# Reading a nanobody interface on a RelE/ParE toxin

Our starting design is a 124-residue nanobody, modelled with two of its loops, CDR2 and CDR3, against a RelE/ParE family toxin from a type II toxin-antitoxin system of Sedimentibacter sp. Every structure and outcome here is a model's prediction, plausible but untested by experiment.

Target: MTMKISILRLAKDDLKEIHIHLSGFGEKPSEKFRESFKKFCTNVKDNPPMYGQYKYNPVYRKAVILYDYLIFYQVDEDNNTVKIYRVLHGKRNTENFI

Starting nanobody: DVQLVESGGGLVHPGGSLRLSCAASGRSISSYAMGWFRQAPGKDREFVAAISRKGRFTYYADSVQGRFTISRDNDKNSVYLQMNSLKPEDTAVYYCAASSYDDVYRTESLYDYWGRGTQVTVSS

This is the structural model for those sequences.
Amino acid sequence: MTMKISILRLAKDDLKEIHIHLSGFGEKPSEKFRESFKKFCTNVKDNPPMYGQYKYNPVYRKAVILYDYLIFYQVDEDNNTVKIYRVLHGKRNTENFI
Amino acid sequence: DVQLVESGGGLVHPGGSLRLSCAASGRSISSYAMGWFRQAPGKDREFVAAISRKGRFTYYADSVQGRFTISRDNDKNSVYLQMNSLKPEDTAVYYCAASSYDDVYRTESLYDYWGRGTQVTVSS
């Protein structure tokens, strides 16, 4: 049974900012990012624990996708949901945001 | 809260098998992700295996993958660790633990309730 994806408010805002940023480099970078994010969602729905725990806050799992963006998520088995909390660029100090 | 009592430990020869049990009381284990940890003399406690609240996901330490199997039985309010192909390096006190989180965590600080442990000794 596959799980649902829930993109939380802060992660939705993160994705909007990423779209704006990448669109400044043309249509292809933003399109490739969306494809990479969609692939992450497909993979994690089938195997939620597939990515490792984040060292500095291990309640979150951390995935790395195209352009060095980090996806922070949690598994909620009771509600059949993977909750995406943040999507941040890897050059940020994510300890301060997570 | 939930109380956890491990059993099934003992002395076994290399290559042998043991089945550890963890009986819970106070609350149903259906509310918890469950894990097994172990501590050898003079070493830090290490993760062995975890199973999610509904049992859909399991996770194992690399050192036990393919040899150990975690399972749960909500009707008996119990969690089990089937240990096959035992090696001397599996010698340790084995602890059952319960976590309020809904994931299969390897990090011991995310487990809120702990048993007192059961000794497993693998020796010739």

Numbering is sequential along each chain and follows no antibody scheme. CDR2 gathers around the target's acidic Glu77 and Asp78, while the binder's Phe57 also rests on the target's Met3, Pro48 and Pro49. In CDR3, Asp102 lies near the same acids and Asp103 forms a salt bridge with the target's Arg61. Further along, Tyr105, Thr107 and Leu110 cover the target's Gln53, Pro58 and Val59.

Each mutant carries one or more swaps in the binder and is compared with the parent sequence, the best design so far.

## 1. Y105L and T107E

Put simply, Y105L with T107E is predicted to make this binder stick less tightly. In the parent, Tyr105 lies against the target's Gln53 and Val59 and hydrogen-bonds to the Val59 backbone, while Thr107 bonds to Gln53. Leucine lacks the ring and hydroxyl, and glutamate adds length and charge. The mutant has no reliable placement, so either swap could be responsible.

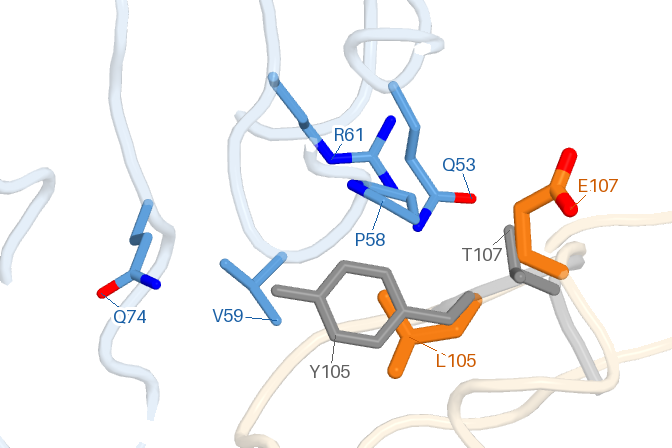
Y105L and T107E near the target's Gln53, Pro58 and Val59, with old side chains gray, new ones orange and target residues blue. Each close-up shows one of several predicted models, with close polar atoms joined by dashes; the discussion ignores those that don't recur across predictions.

## 2. R106H and L110W

R106H with L110W is expected to weaken binding greatly. Arg106 hydrogen-bonds through its backbone to the target's Gln53, and Leu110 rests on the target's Pro58 and Val59. Tryptophan may be too bulky there, but the model cannot settle on a complex, and the two effects remain entangled.

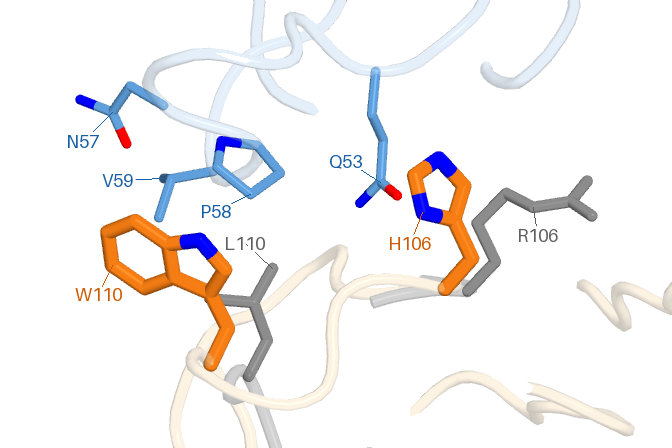
L110W and R106H beside the target's Gln53, Pro58 and Val59.

## 3. D102P, D103E, Y105H and R106N

With D102P, D103E, Y105H and R106N, the modelled grip loosens sharply, and no dependable pose remains. Proline restricts the backbone, glutamate lengthens the acid paired with the target's Arg61, and histidine shrinks the ring lying on the target's Val59. We cannot single out a cause.

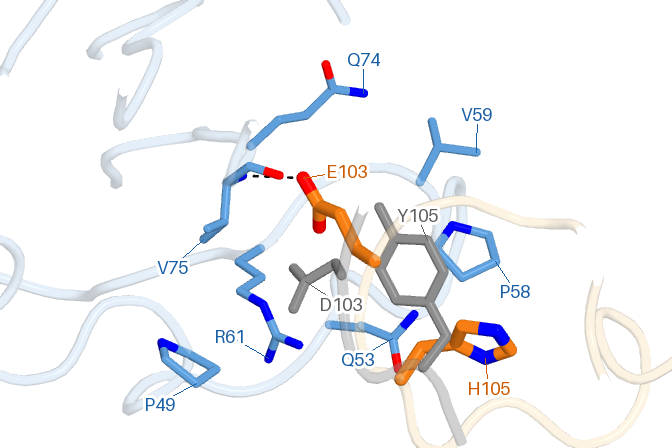
D103E and Y105H near the target's Gln53, Val59 and Arg61.

## 4. D102S

D102S is predicted to make the binder stick more tightly. Asp102 hydrogen-bonds to the target's backbone, but holds a negative charge close to the target's Asp76, Glu77 and Asp78. Small, neutral serine only grazes this stretch. Relief from repulsion probably outweighs the lost contacts, and this mutant becomes the parent sequence.

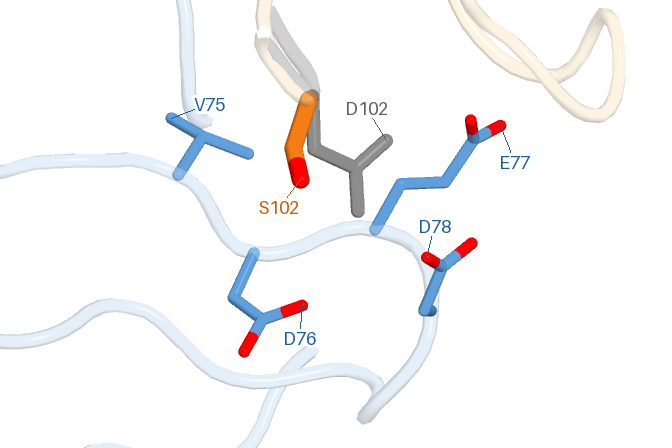
D102S beside the target's Asp76, Glu77 and Asp78.

## 5. V104A

V104A is expected to leave binding about as it is. Alanine gives up valine's contact with the target's Pro49 but keeps the backbone hydrogen bond to the target's Arg61, suggesting that the extra carbons contribute little. The parent keeps valine.

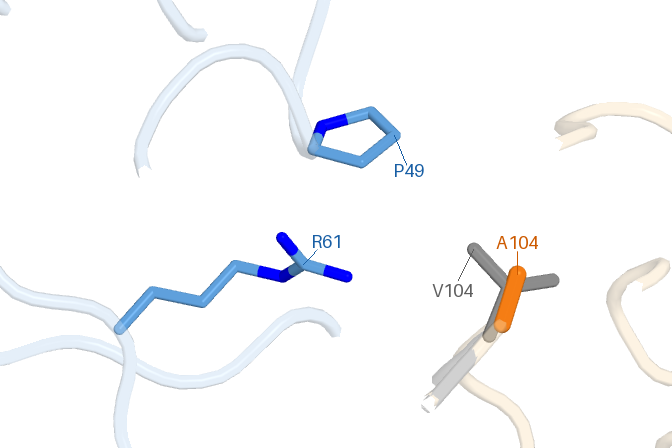
V104A near the target's Pro49 and Arg61.

## 6. Y101W and D103N

The predicted grip of the Y101W, D103N mutant loosens greatly. Tyr101 rests on the target's Val59, and Asp103 pairs with the target's Arg61. Neutral asparagine cannot form that salt bridge, and tryptophan needs more room. Either might explain why the model finds no convincing fit.

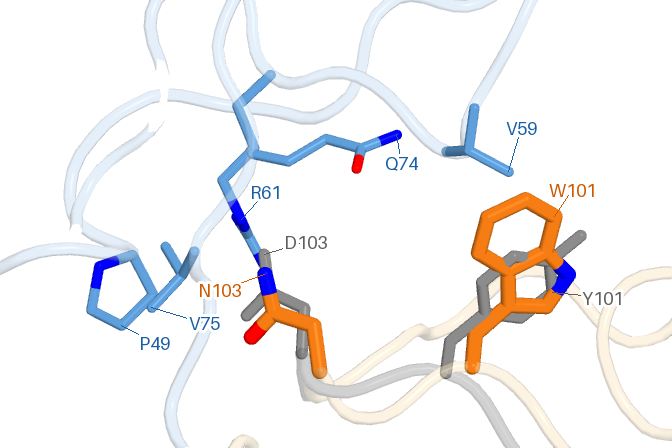
D103N and Y101W near the target's Val59, Arg61 and Val75.

## 7. K54R and T107S

K54R with T107S is predicted to make the binder stick less tightly. Both look mild: arginine keeps the charge of Lys54 beside the target's Glu77 and Asp78, and serine keeps a hydroxyl where Thr107 meets the target's Gln53 and Pro58. Yet the placement becomes uncertain, and the contacts do not tell us why.

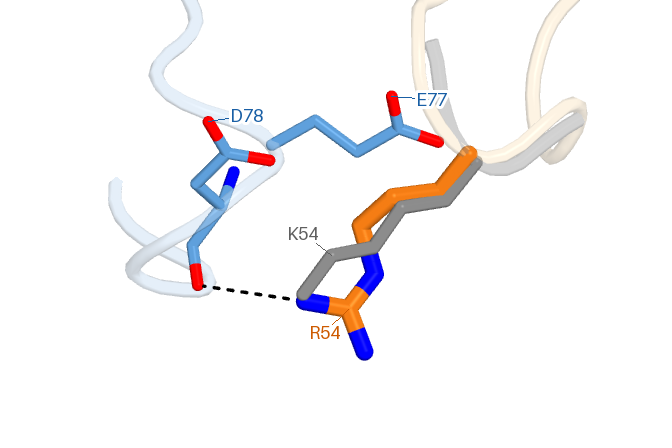
K54R beside the target's Glu77 and Asp78.

## 8. G55F, Y105Q, T107G and L110G

G55F, Y105Q, T107G and L110G together are expected to weaken binding severely. A large ring replaces a glycine that skims the target's Glu77, while CDR3 loses much of the surface covering the target's Pro58 and Val59. Crowding and lost packing are both plausible, though there is no trustworthy pose to inspect.

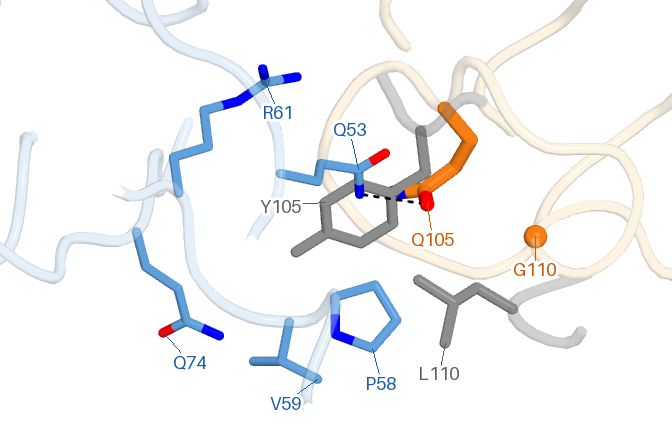
Y105Q and L110G near the target's Gln53, Pro58 and Val59.

## 9. F57Y

The computed grip of the F57Y mutant loosens. Tyrosine still lies on the target's Pro48, Pro49 and Glu77, but loses phenylalanine's contact with the target's Met3. Within this parent's loop, the added hydroxyl may make the ring sit less snugly. Phe57 stays.

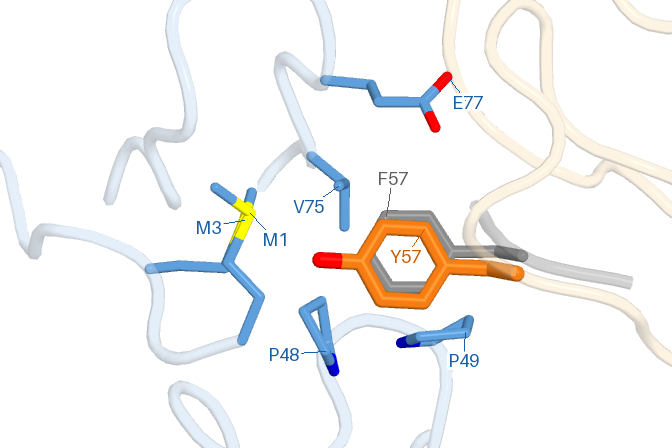
F57Y among the target's Met3, Pro48, Pro49 and Glu77.

## 10. R56Y

R56Y is predicted to make the binder stick about as tightly as before. Arginine's hydrogen bonds to the target's Asn80 and Glu77 backbone disappear, as does the binder's Phe57 contact with Glu77. Tyrosine keeps the bond from its own backbone and lies against the target's Met1 and Glu77, which may compensate. The parent is unchanged.

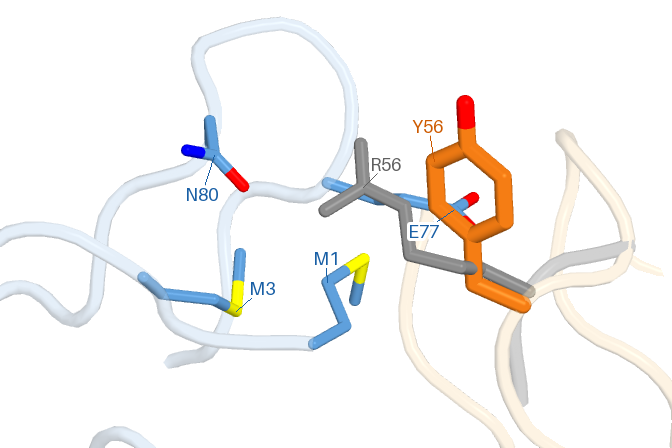
R56Y near the target's Met1, Glu77 and Asn80.

## 11. F57P and V104T

F57P with V104T is expected to weaken binding greatly, leaving no credible docked arrangement. Proline removes the ring covering the target's Pro48 and Pro49 and constrains CDR2, while threonine brings a hydroxyl toward Pro49. Since position 104 tolerates alanine, the proline is the likelier culprit, though it is not tested alone.

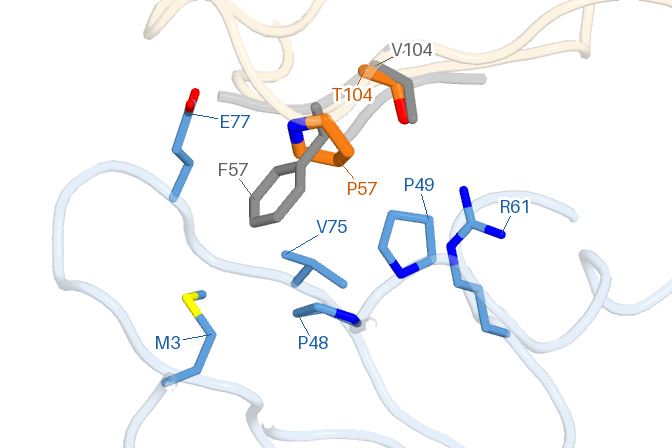
F57P and V104T, overlaid on the parent's pose, near the target's Pro48, Pro49 and Arg61.

## 12. K54Q, Y59L, V104A and R106H

With K54Q, Y59L, V104A and R106H, the predicted grip tightens. Gln54 hydrogen-bonds to the target's Asp78, whose backbone the lysine had bonded. His106 keeps the backbone bond to the target's Gln53 and adds side-chain bonding and packing. The binder's Leu59 brushes Gln53, where tyrosine had no steady contact, and Ala104 keeps its bond to the target's Arg61.

The fuller contact with Gln53 is an attractive explanation, but no swap is isolated. All four enter the parent sequence, so histidine at 106 is evidently acceptable in this company, which casts suspicion on L110W in mutant 2.

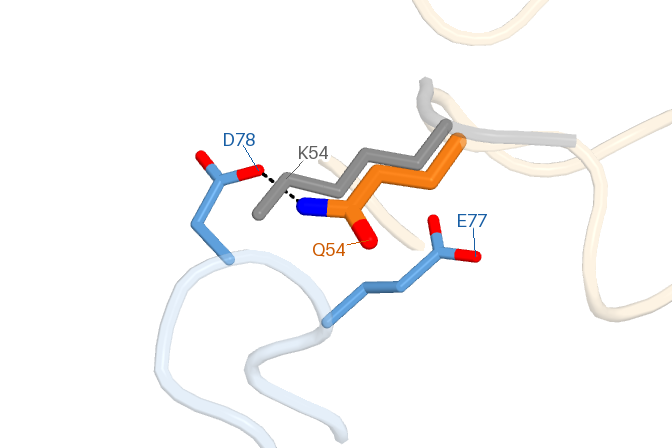
K54Q beside the target's Glu77 and Asp78.

## 13. S52P and F57Y

S52P with F57Y is predicted to make the binder stick more tightly. Pro52 trades serine's hydrogen bond to the target's Glu77 for packing, and Tyr57 touches the target's Met1 in place of Met3. Nearby, the binder's Gln54 gains packing on Asp78, Gly55 a backbone bond to Glu77, and Arg56 packing on Asn80. The binder's Ser102 loses a bond to the target's Val75 backbone.

F57Y alone was unfavorable in an earlier parent, so context matters. Proline may shape CDR2 in a way that accommodates tyrosine. Both swaps are carried forward.

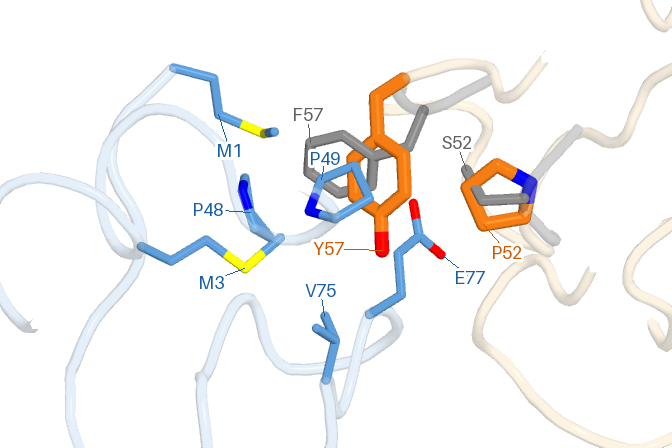
F57Y and S52P near the target's Met1, Pro48, Pro49 and Glu77.

## 14. Q54K

Q54K is expected to leave binding essentially as is. Restoring lysine removes the hydrogen bond to the target's Asp78 but preserves packing on Glu77 and Asp78 and the backbone bond to Glu77. Glutamine's extra bond therefore seems dispensable, although the parent retains it.

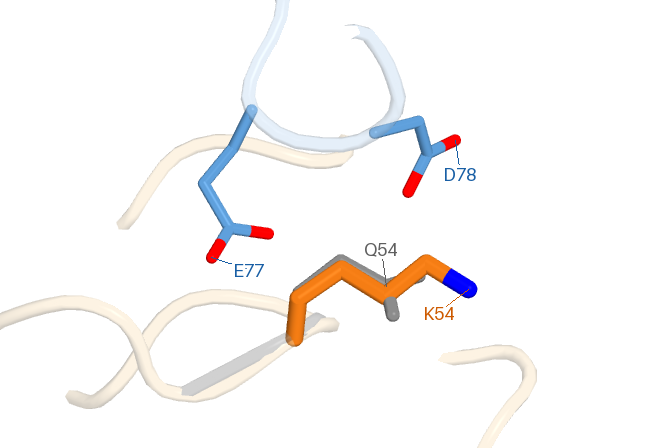
Q54K beside the target's Glu77 and Asp78.

## 15. R56I and H106L

The modelled grip of the R56I, H106L mutant loosens sharply. In this parent, Arg56 forms a salt bridge with the target's Glu77 and touches the target's Met1 and Asn80. Isoleucine keeps only packing and a backbone bond at Glu77, and Leu106 only its backbone bond to the target's Gln53. The binder shifts, and its Gln54 and Tyr57 lose packing too. Shorter reach at 56 and lost polarity at 106 may both contribute.

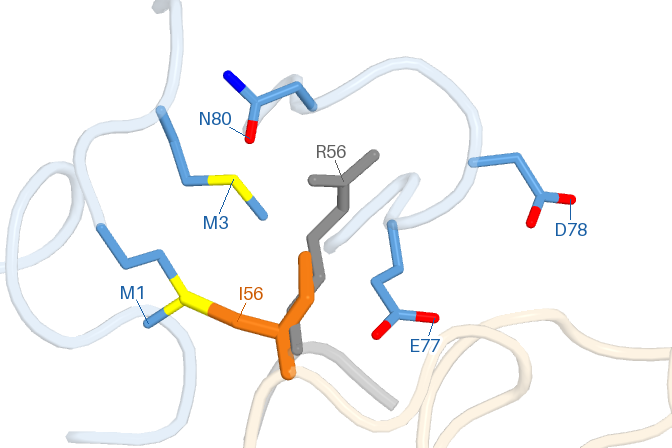
R56I near the target's Met1, Glu77 and Asn80.

## 16. R53Y and Y105N

R53Y with Y105N is predicted to make the binder stick far less tightly. Tyrosine cannot replace the salt bridge from the binder's Arg53 to the target's Asp78, and asparagine offers much less surface to the target's Gln53 and Val59. With no secure pose, we cannot apportion the loss.

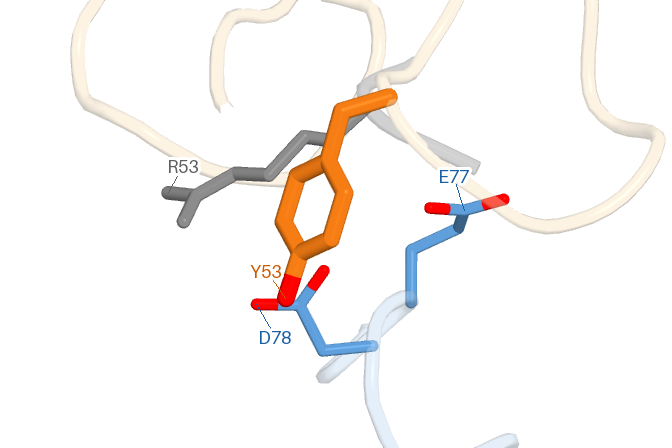
R53Y, overlaid on the parent's pose, beside the target's Glu77 and Asp78.

## 17. G55V, S102R, D103E and L110Y

G55V, S102R, D103E and L110Y together are expected to weaken binding greatly. Every side chain grows: at 55 and 102 beside the target's Glu77, at 103 beside its Arg61, and at 110 over its Pro58 and Val59. Arginine might suit the acidic patch by charge, but crowding could override that. The model gives no firm placement to check.

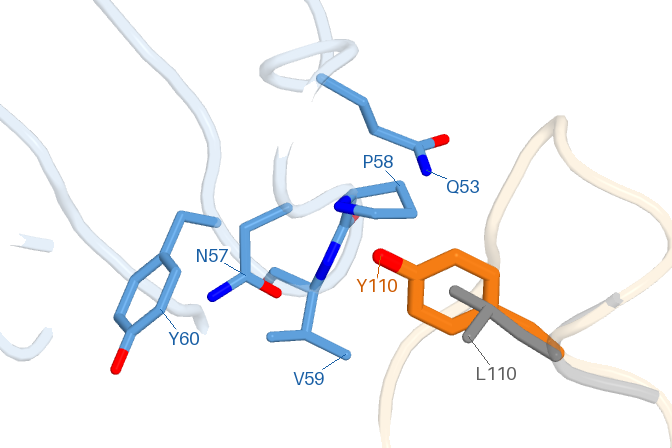
L110Y, overlaid on the parent's pose, near the target's Pro58 and Val59.

## 18. Y57H

The predicted grip of the Y57H mutant loosens drastically, and its position becomes uncertain. Tyr57 spans the target's Met1, Pro48, Pro49 and Glu77. Histidine's smaller, more polar ring probably covers this largely nonpolar patch poorly. As a lone swap, it points directly to the importance of position 57.

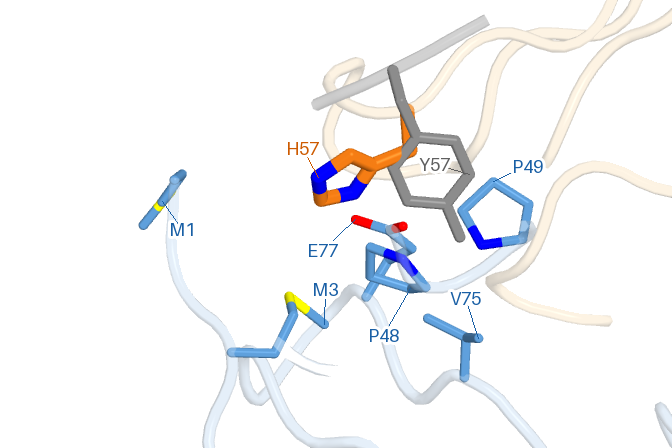
Y57H among the target's Met1, Pro48, Pro49 and Glu77.

## 19. R56N and Y57Q

R56N with Y57Q is predicted to make the binder stick far less tightly, with no well-defined complex. The amides supply neither arginine's charge at the target's Glu77 nor a ring over its prolines. This agrees with Y57H, though the two swaps cannot be separated.

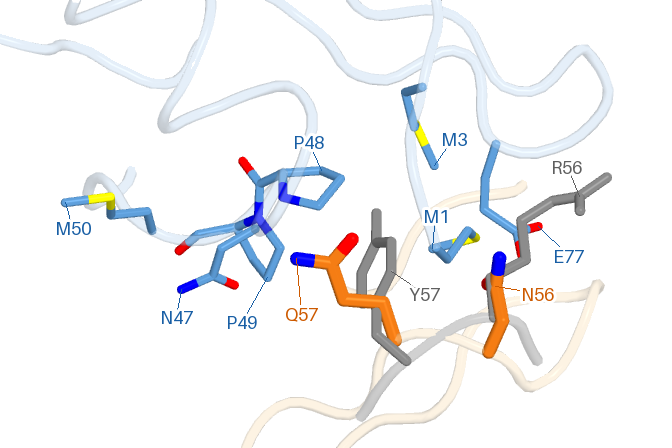
R56N and Y57Q, overlaid on the parent's pose, near the target's Met1, Pro48, Pro49 and Glu77.

## What this target asks of a binder

Mutant 13 is the best design, with a confidently modelled interface and far better predicted binding than the start. It carries S52P, K54Q, F57Y, Y59L, D102S, V104A and R106H.

Final nanobody: DVQLVESGGGLVHPGGSLRLSCAASGRSISSYAMGWFRQAPGKDREFVAAIPRQGRYTLYADSVQGRFTISRDNDKNSVYLQMNSLKPEDTAVYYCAASSYSDAYHTESLYDYWGRGTQVTVSS

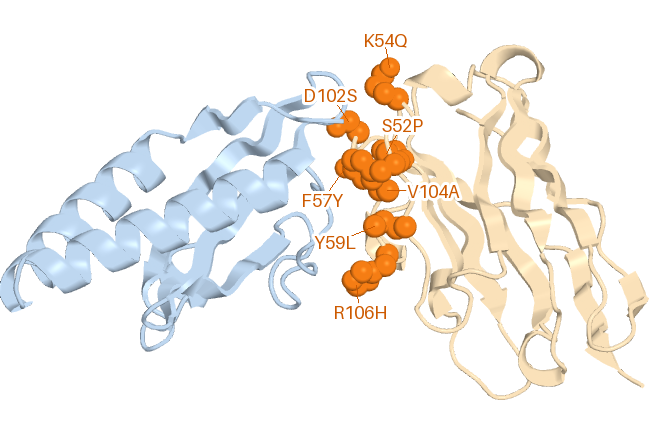
The final complex, with the target pale blue, the binder pale orange and side chains that differ from the start as orange spheres.

The predictions favor a CDR2 that surrounds the target's Glu77 with backbone hydrogen bonds, with the binder's Arg53 and Arg56 pairing with Asp78 and Glu77. Position 57 needs a large ring over the target's Pro48 and Pro49: phenylalanine in the earlier loop, or tyrosine alongside Pro52. There is some freedom, since 54 accepts lysine or glutamine, 104 valine or alanine, and 56 accepted tyrosine in an earlier parent.

In CDR3, they favor small, neutral serine at 102, aspartate at 103 facing the target's Arg61, and histidine at 106 against its Gln53. Tyr101, Tyr105, Thr107 and Leu110 complete the cover over the target's Pro58 and Val59. Apart from position 102, these preferences rest on contacts and combined swaps, so they are less certain.

Above all, the predictions argue against a negative charge at 102 beside the target's acidic stretch and a smaller, polar side chain at 57. More tentatively, they discourage bulk at 55 and 110 and loss of the tyrosine at 105.